# Substitutions in a nanobody against an Hpt domain-containing protein

The target was an Hpt domain-containing protein from *Thalassospira lucentensis*.

Target sequence: MGLLDRSRFDEMSSALGKDQFAMLIELLPASYQEERAKILKAIEDKDHETFHRAAHTIKGMAGNMAAEDLAEYARSLETYDGAFDEEVHASIAELDRLNEQTVAAMHAALRG

Starting nanobody, numbered sequentially along the chain: QVQLQESGGGLVQAGGSLRLSCTYSGQTSSIKMMGWFRQAPGKERETVATIIFSNDRTQYADAVKGRFTISRDNAKDTVYLEMNSLKPEDTAVYYCASVVLSDRGEFEFNWGQGTQVTVSS

Predicted complex (target, then binder):
Amino acid sequence: MGLLDRSRFDEMSSALGKDQFAMLIELLPASYQEERAKILKAIEDKDHETFHRAAHTIKGMAGNMAAEDLAEYARSLETYDGAFDEEVHASIAELDRLNEQTVAAMHAALRG
Amino acid sequence: QVQLQESGGGLVQAGGSLRLSCTYSGQTSSIKMMGWFRQAPGKERETVATIIFSNDRTQYADAVKGRFTISRDNAKDTVYLEMNSLKPEDTAVYYCASVVLSDRGEFEFNWGQGTQVTVSS
Repeated sequence: MGLLDRSRFDEMSSALGKDQFAMLIELLPASYQEERAKILKAIEDKDHETFHRAAHTIKGMAGNMAAEDLAEYARSLETYDGAFDEEVHASIAELDRLNEQTVAAMHAALRG
Repeated sequence: QVQLQESGGGLVQAGGSLRLSCTYSGQTSSIKMMGWFRQAPGKERETVATIIFSNDRTQYADAVKGRFTISRDNAKDTVYLEMNSLKPEDTAVYYCASVVLSDRGEFEFNWGQGTQVTVSS
């Protein structure tokens, strides 16, 4: 698994068209921030259901954009049933790093 | 199930102005982004301007920067394209599009039927 499945990414760019695919790449960081805000609120409210739904949405967005590492990490959070403590905040920090790396990789792949 | 209706197209002299409107309806709470696209005869459809609903961030094609402005009026469920300093090369069918995010994390495009803009010399 990697940050991006380049074969799938390039195939999707071709099928959808570069302009439409570029729109989605620009939308992804904004959509991520919306779901991240729901995750943080869910942690504050101790609301596992909302936490799982937001993680599920991130997993779906990432998977649909060929971002395998981000999708896999979000999948691990989707089923998390433990306490909302320092460990979960560290997991959100890692999700943030993966999202940043993924967006950068997508922009680089569009050039190439 | 988002429905889009464009209006405001027409014939205008070079150097003139037009404002296009796109009214959106249906299941509109899932809209994450809207944009204007155009297609001239014999050319591929191209992006003109986009706006992200969560933060109102806009993007423009180089060919229209400084001349066109995308904006939204949330109270009227309408997105606008203000077009100034129009040139004959702006002649095209202009389409409104929306991007929604499904519960499964899928981005889905919805398109209007288009409105003709013709700029004469």

All structures and binding effects described here were predicted by computation, not measured.

## F107->L

The CDR3 substitution F107->L was predicted to bind much more weakly than the starting nanobody, which remained the working design. The phenylalanine had lain against target L24, L27 and M61, whereas leucine kept only L24, and binder T47 lost a hydrogen bond to target D19. Leucine was probably too small to span this hydrophobic patch.

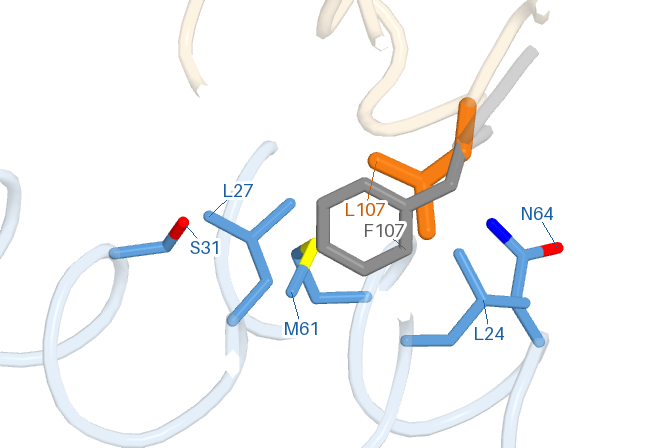
F107->L, with the old side chain gray, the new one orange and target L24, L27, S31, M61 and N64 blue. Here and below, any dashes link polar atoms that lie close in one sampled model; the description keeps to bonds found in a majority of the models.

## I52->L

I52->L, in CDR2, ranked lower and was dropped. Isoleucine had rested on target L27 and A30, but leucine only grazed them, and binder S54 lost contact with target E34. Since the two side chains are isomers, the position of the branch probably mattered.

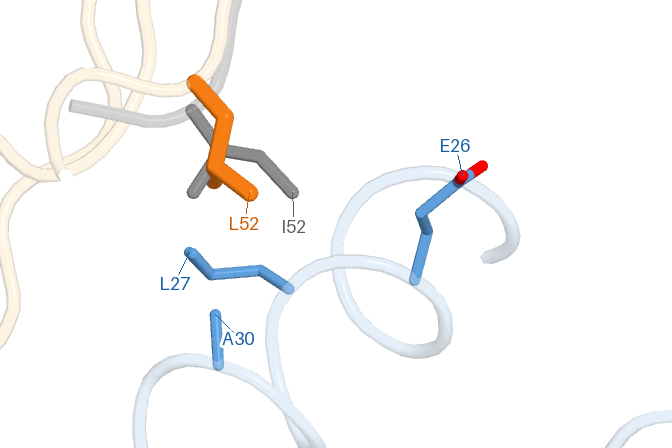
I52->L beside target E26, L27 and A30.

## S54->Y

Predicted binding improved with S54->Y in CDR2, and this variant became the working design. Serine had contacted target E34, while tyrosine reached target Q33 as well. Its broad ring plausibly covered more of these long polar side chains.

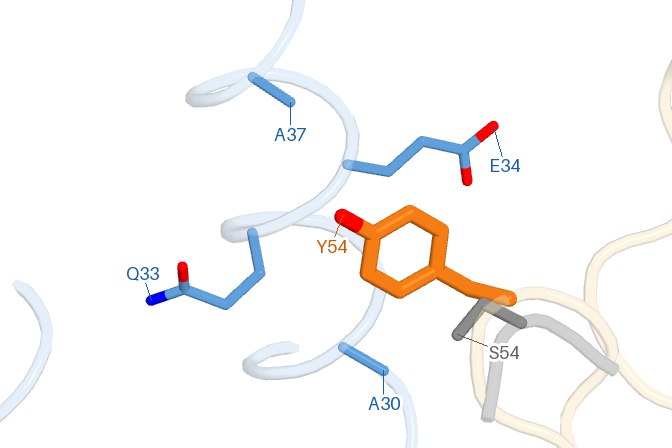
S54->Y beside target A30, Q33, E34 and A37.

## M33->Q + E108->V

The pair M33->Q + E108->V ranked higher, and both substitutions were carried forward. In CDR1, glutamine preserved methionine's contacts with target M23 and L27. In CDR3, neither residue at position 108 touched the target consistently. Elsewhere, binder F37, T47 and Q59 gained contacts with target Q20, D19 and E26, respectively. The nanobody may have settled more closely, but neither substitution could be credited alone.

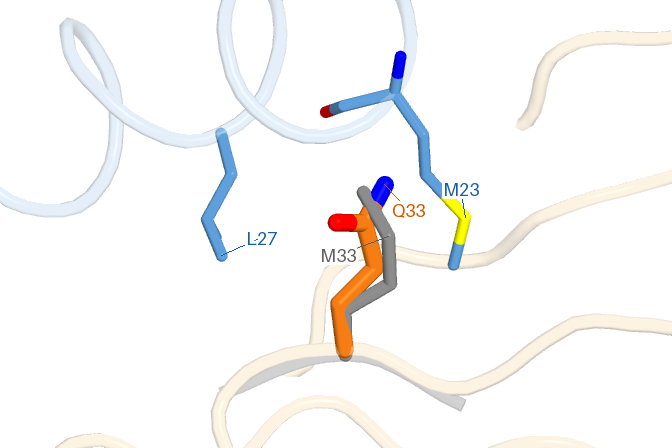
M33->Q beside target M23 and L27.

## G105->W + F107->Q

Combining G105->W + F107->Q in CDR3 greatly reduced predicted binding, so neither was kept. Tryptophan retained glycine's backbone hydrogen bond to target N64 and added contacts with target H56 and T57. Glutamine, however, merely brushed target L24, N64 and M65, and binder Q59 parted from target E26. A polar amide seemed a poor replacement for the ring on the hydrophobic patch, although the two effects were not separated.

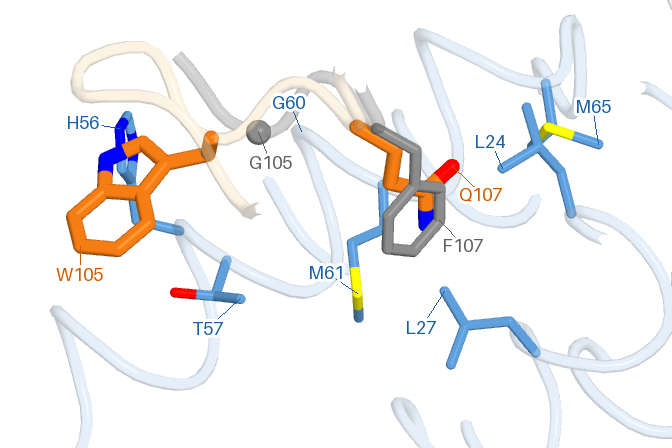
G105->W + F107->Q among target L24, L27, H56, T57, G60, M61 and M65.

## G35->Y

The CDR1 variant G35->Y ranked far below the working design. Glycine had made only glancing contact with target M23, and tyrosine did little more against target Q20 and M23. Although binder Y54 gained target A30, binder Q33 and F37 lost M23, and binder T47 lost its backbone hydrogen bond to target D19. The ring probably wedged apart surfaces that glycine had allowed to meet.

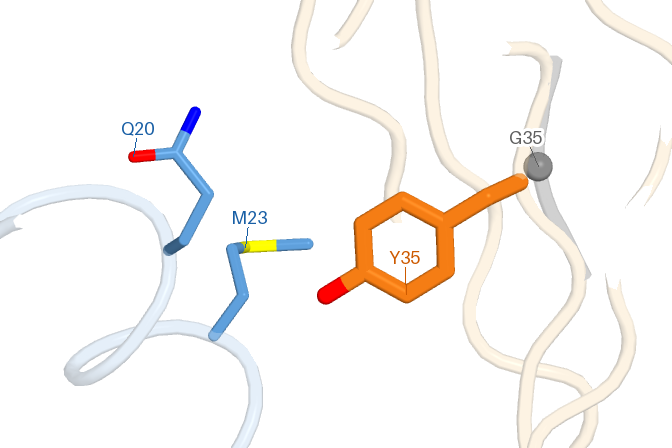
G35->Y near target Q20 and M23, with the earlier binder superimposed on the new pose.

## K32->L + F107->A

K32->L + F107->A was predicted to bind far worse and was discarded. In CDR1, K32 had contacted target L27 and formed a salt bridge with target E34, while F107 had covered the hydrophobic patch. The variant could not be placed reliably on the target, leaving its contacts unknown. Loss of the charge, the ring or both could have been responsible.

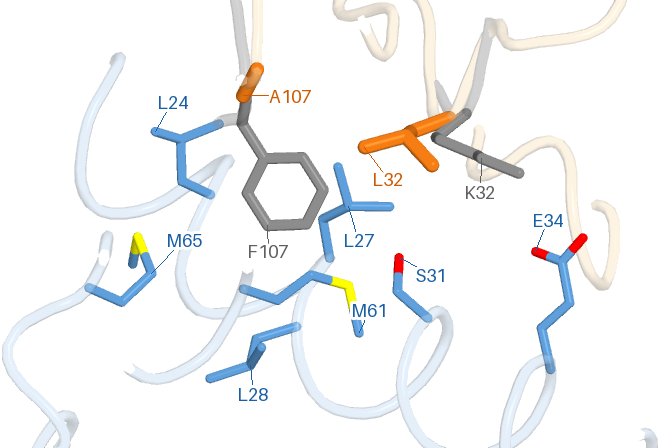
K32->L + F107->A superimposed on the earlier design's pose, near target L24, L27, E34 and M61.

## F107->V

With F107->V, predicted binding fell sharply. Valine held on to target L24 but not L27 or M61. Binder R45 gained a salt bridge to target D19, and binder Q33 a hydrogen bond to the backbone of target M23, while binder T47 lost its backbone hydrogen bond to D19. The new polar contacts apparently could not compensate for a side chain too short for the patch.

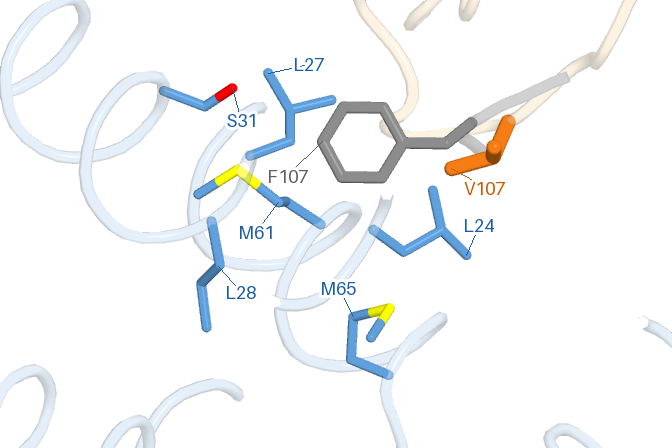
F107->V among target L24, L27, L28, S31, M61 and M65.

## F107->L in the later background

Made again in the current working design, F107->L ranked far lower. This time leucine touched target L24, M61 and N64, but still missed target L27. Binder V99 gained target M23, while the losses included the backbone hydrogen bond from binder R104 to target N64. Both backgrounds suggested that hydrophobicity could not replace the reach of a flat ring.

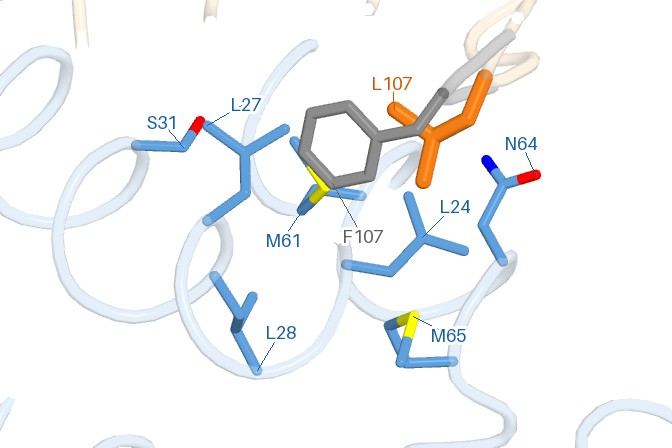
F107->L among target L24, L27, L28, S31, M61, N64 and M65.

## F107->W

The F107->W variant was predicted to bind much more weakly. Tryptophan kept target L24, L27 and M61 and added S31 and M65, so its own contacts did not explain the result. Nearby, binder V99 exchanged target L24 for M23, and binder R104 lost its backbone hydrogen bond to target N64. The larger ring may have displaced CDR3, and phenylalanine was retained.

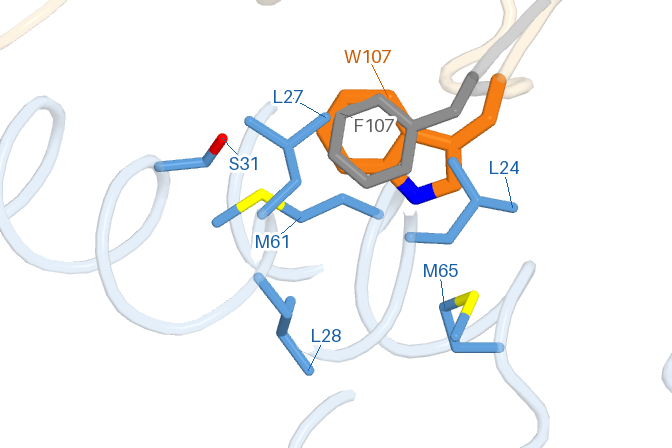
F107->W among target L24, L27, L28, S31, M61 and M65.

## K32->S + F109->L

Together, K32->S + F109->L ranked far lower and were set aside. Serine in CDR1 still touched target L27 but could not form the salt bridge to target E34. Leucine in CDR3 kept target Q20 and L24 but gave up M23. Binder R104 also lost its backbone hydrogen bond to target N64. Either the missing charge or the smaller hydrophobic surface might have dominated.

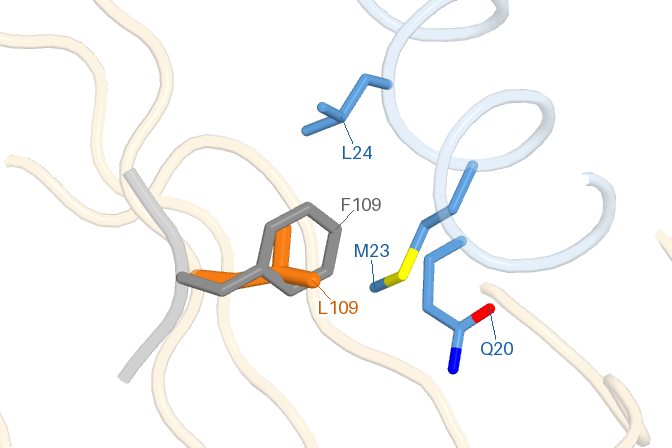
F109->L beside target Q20, M23 and L24.

## F107->R

Predicted binding was greatly reduced by F107->R, and the working design stood. No dependable arrangement of the complex emerged, so new contacts could not be assigned. Burying a charge where phenylalanine had met target L24, L27 and M61 would presumably have been costly.

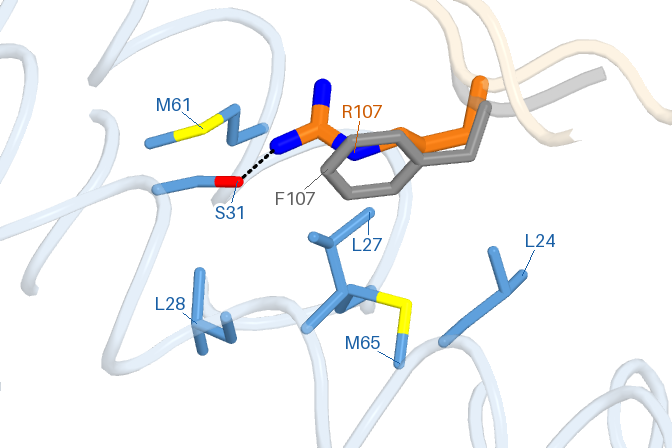
F107->R with target L24, L27, L28, S31, M61 and M65.

## Q33->Y

Q33->Y, in the binder's CDR1, was predicted to bind far worse. Like glutamine, tyrosine contacted target M23 and L27, and contacts appeared elsewhere, including a backbone hydrogen bond from binder D103 to target T57. In the framework, however, F37 lost target M23, and T47 lost its packing and backbone hydrogen bond with target D19. The rigid ring may have tilted the framework away at a site that had accommodated flexible methionine and glutamine.

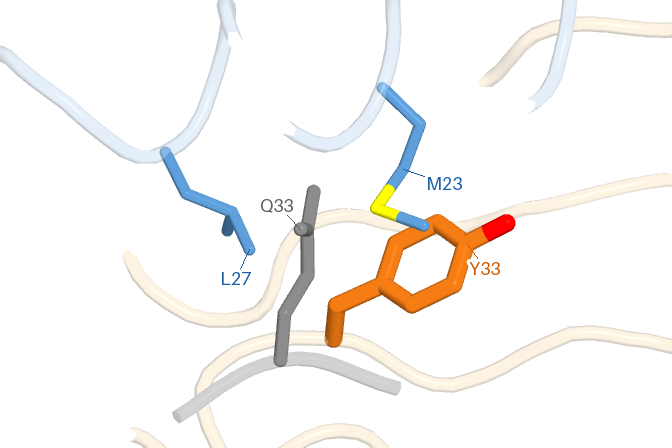
Q33->Y beside target M23 and L27.

## G105->F

The CDR3 variant G105->F was predicted to bind more tightly and became the working design. Phenylalanine preserved the backbone hydrogen bond to target N64 and lay across target H56, T57 and G60. Binder E106 and F107 also gained target N64 and M65, respectively. Lacking a side chain, target G60 probably left room for a ring. Tryptophan had reached much the same surface earlier, when F107->Q may have masked any benefit.

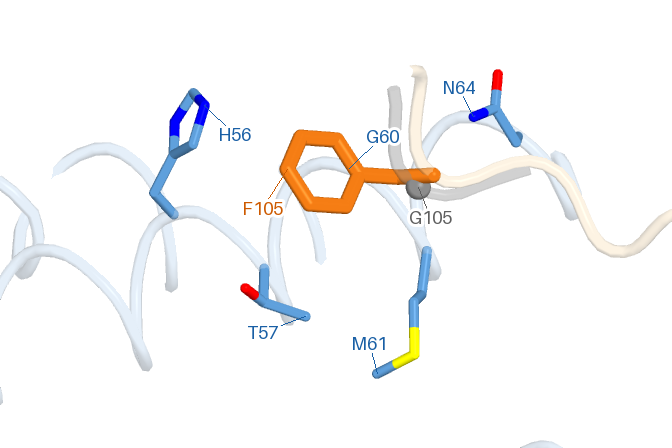
G105->F beside target H56, T57, G60, M61 and N64.

## Q33->W

The binder substitution Q33->W ranked far below the new working design. Contacts with target M23 and L27 persisted, but framework F37 lost target Q20, and framework T47 lost its hydrogen bonds to target D19. As with tyrosine, bulk here seemed to unseat the neighbouring framework.

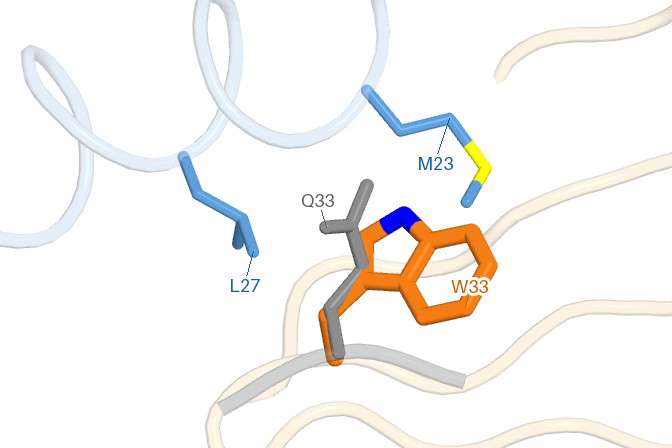
Q33->W beside target M23 and L27.

## F109->E

F109->E in CDR3 strongly reduced predicted binding and was not adopted. Phenylalanine had nestled among target L16, Q20, M23 and L24, whereas glutamate scarcely reached Q20. Framework contacts with target D19 and Q20 were also lost. A carboxylate was probably ill suited to this largely nonpolar surface.

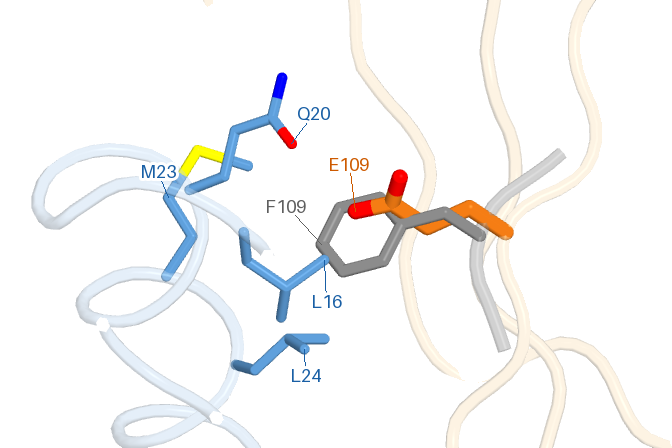
F109->E beside target L16, Q20, M23 and L24.

## The design carrying M33->Q + S54->Y + G105->F + E108->V

The best design overall combined M33->Q + S54->Y + G105->F + E108->V. It was predicted to bind far better than the starting nanobody, and its interface was modelled with confidence.

Final sequence: QVQLQESGGGLVQAGGSLRLSCTYSGQTSSIKQMGWFRQAPGKERETVATIIFYNDRTQYADAVKGRFTISRDNAKDTVYLEMNSLKPEDTAVYYCASVVLSDRFEFVFNWGQGTQVTVSS

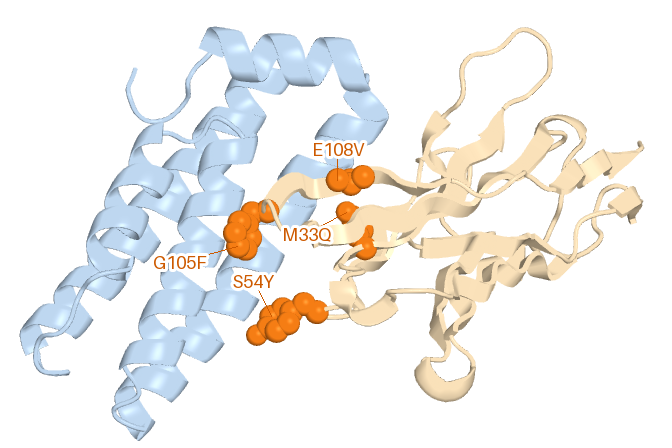
The final complex, with the target pale blue, the binder pale orange and side chains that differ from the start as orange spheres.

## What the predictions favored

The predictions favored a binder that closely covered the helical surface formed by target M23, L24, L27 and M61. Phenylalanine at binder positions 107 and 109 was central, and at 107 it outranked every smaller, larger or charged replacement tried alone. Isoleucine was preferred to leucine at 52. Binder K32 supplied a salt bridge to target E34, although its value was never tested in isolation.

Aromatic rings were favored where small residues had left nearby surface uncovered: binder Y54 against target Q33 and E34, and binder F105 against target H56, T57 and G60. They were disfavored at binder positions 33 and 35, where a flexible side chain and glycine, respectively, appeared to keep framework F37 and T47 seated on target D19, Q20 and M23. The predictions argued against bulk at those positions, against charge on the hydrophobic patch, and against gaining new contacts at the expense of established ones.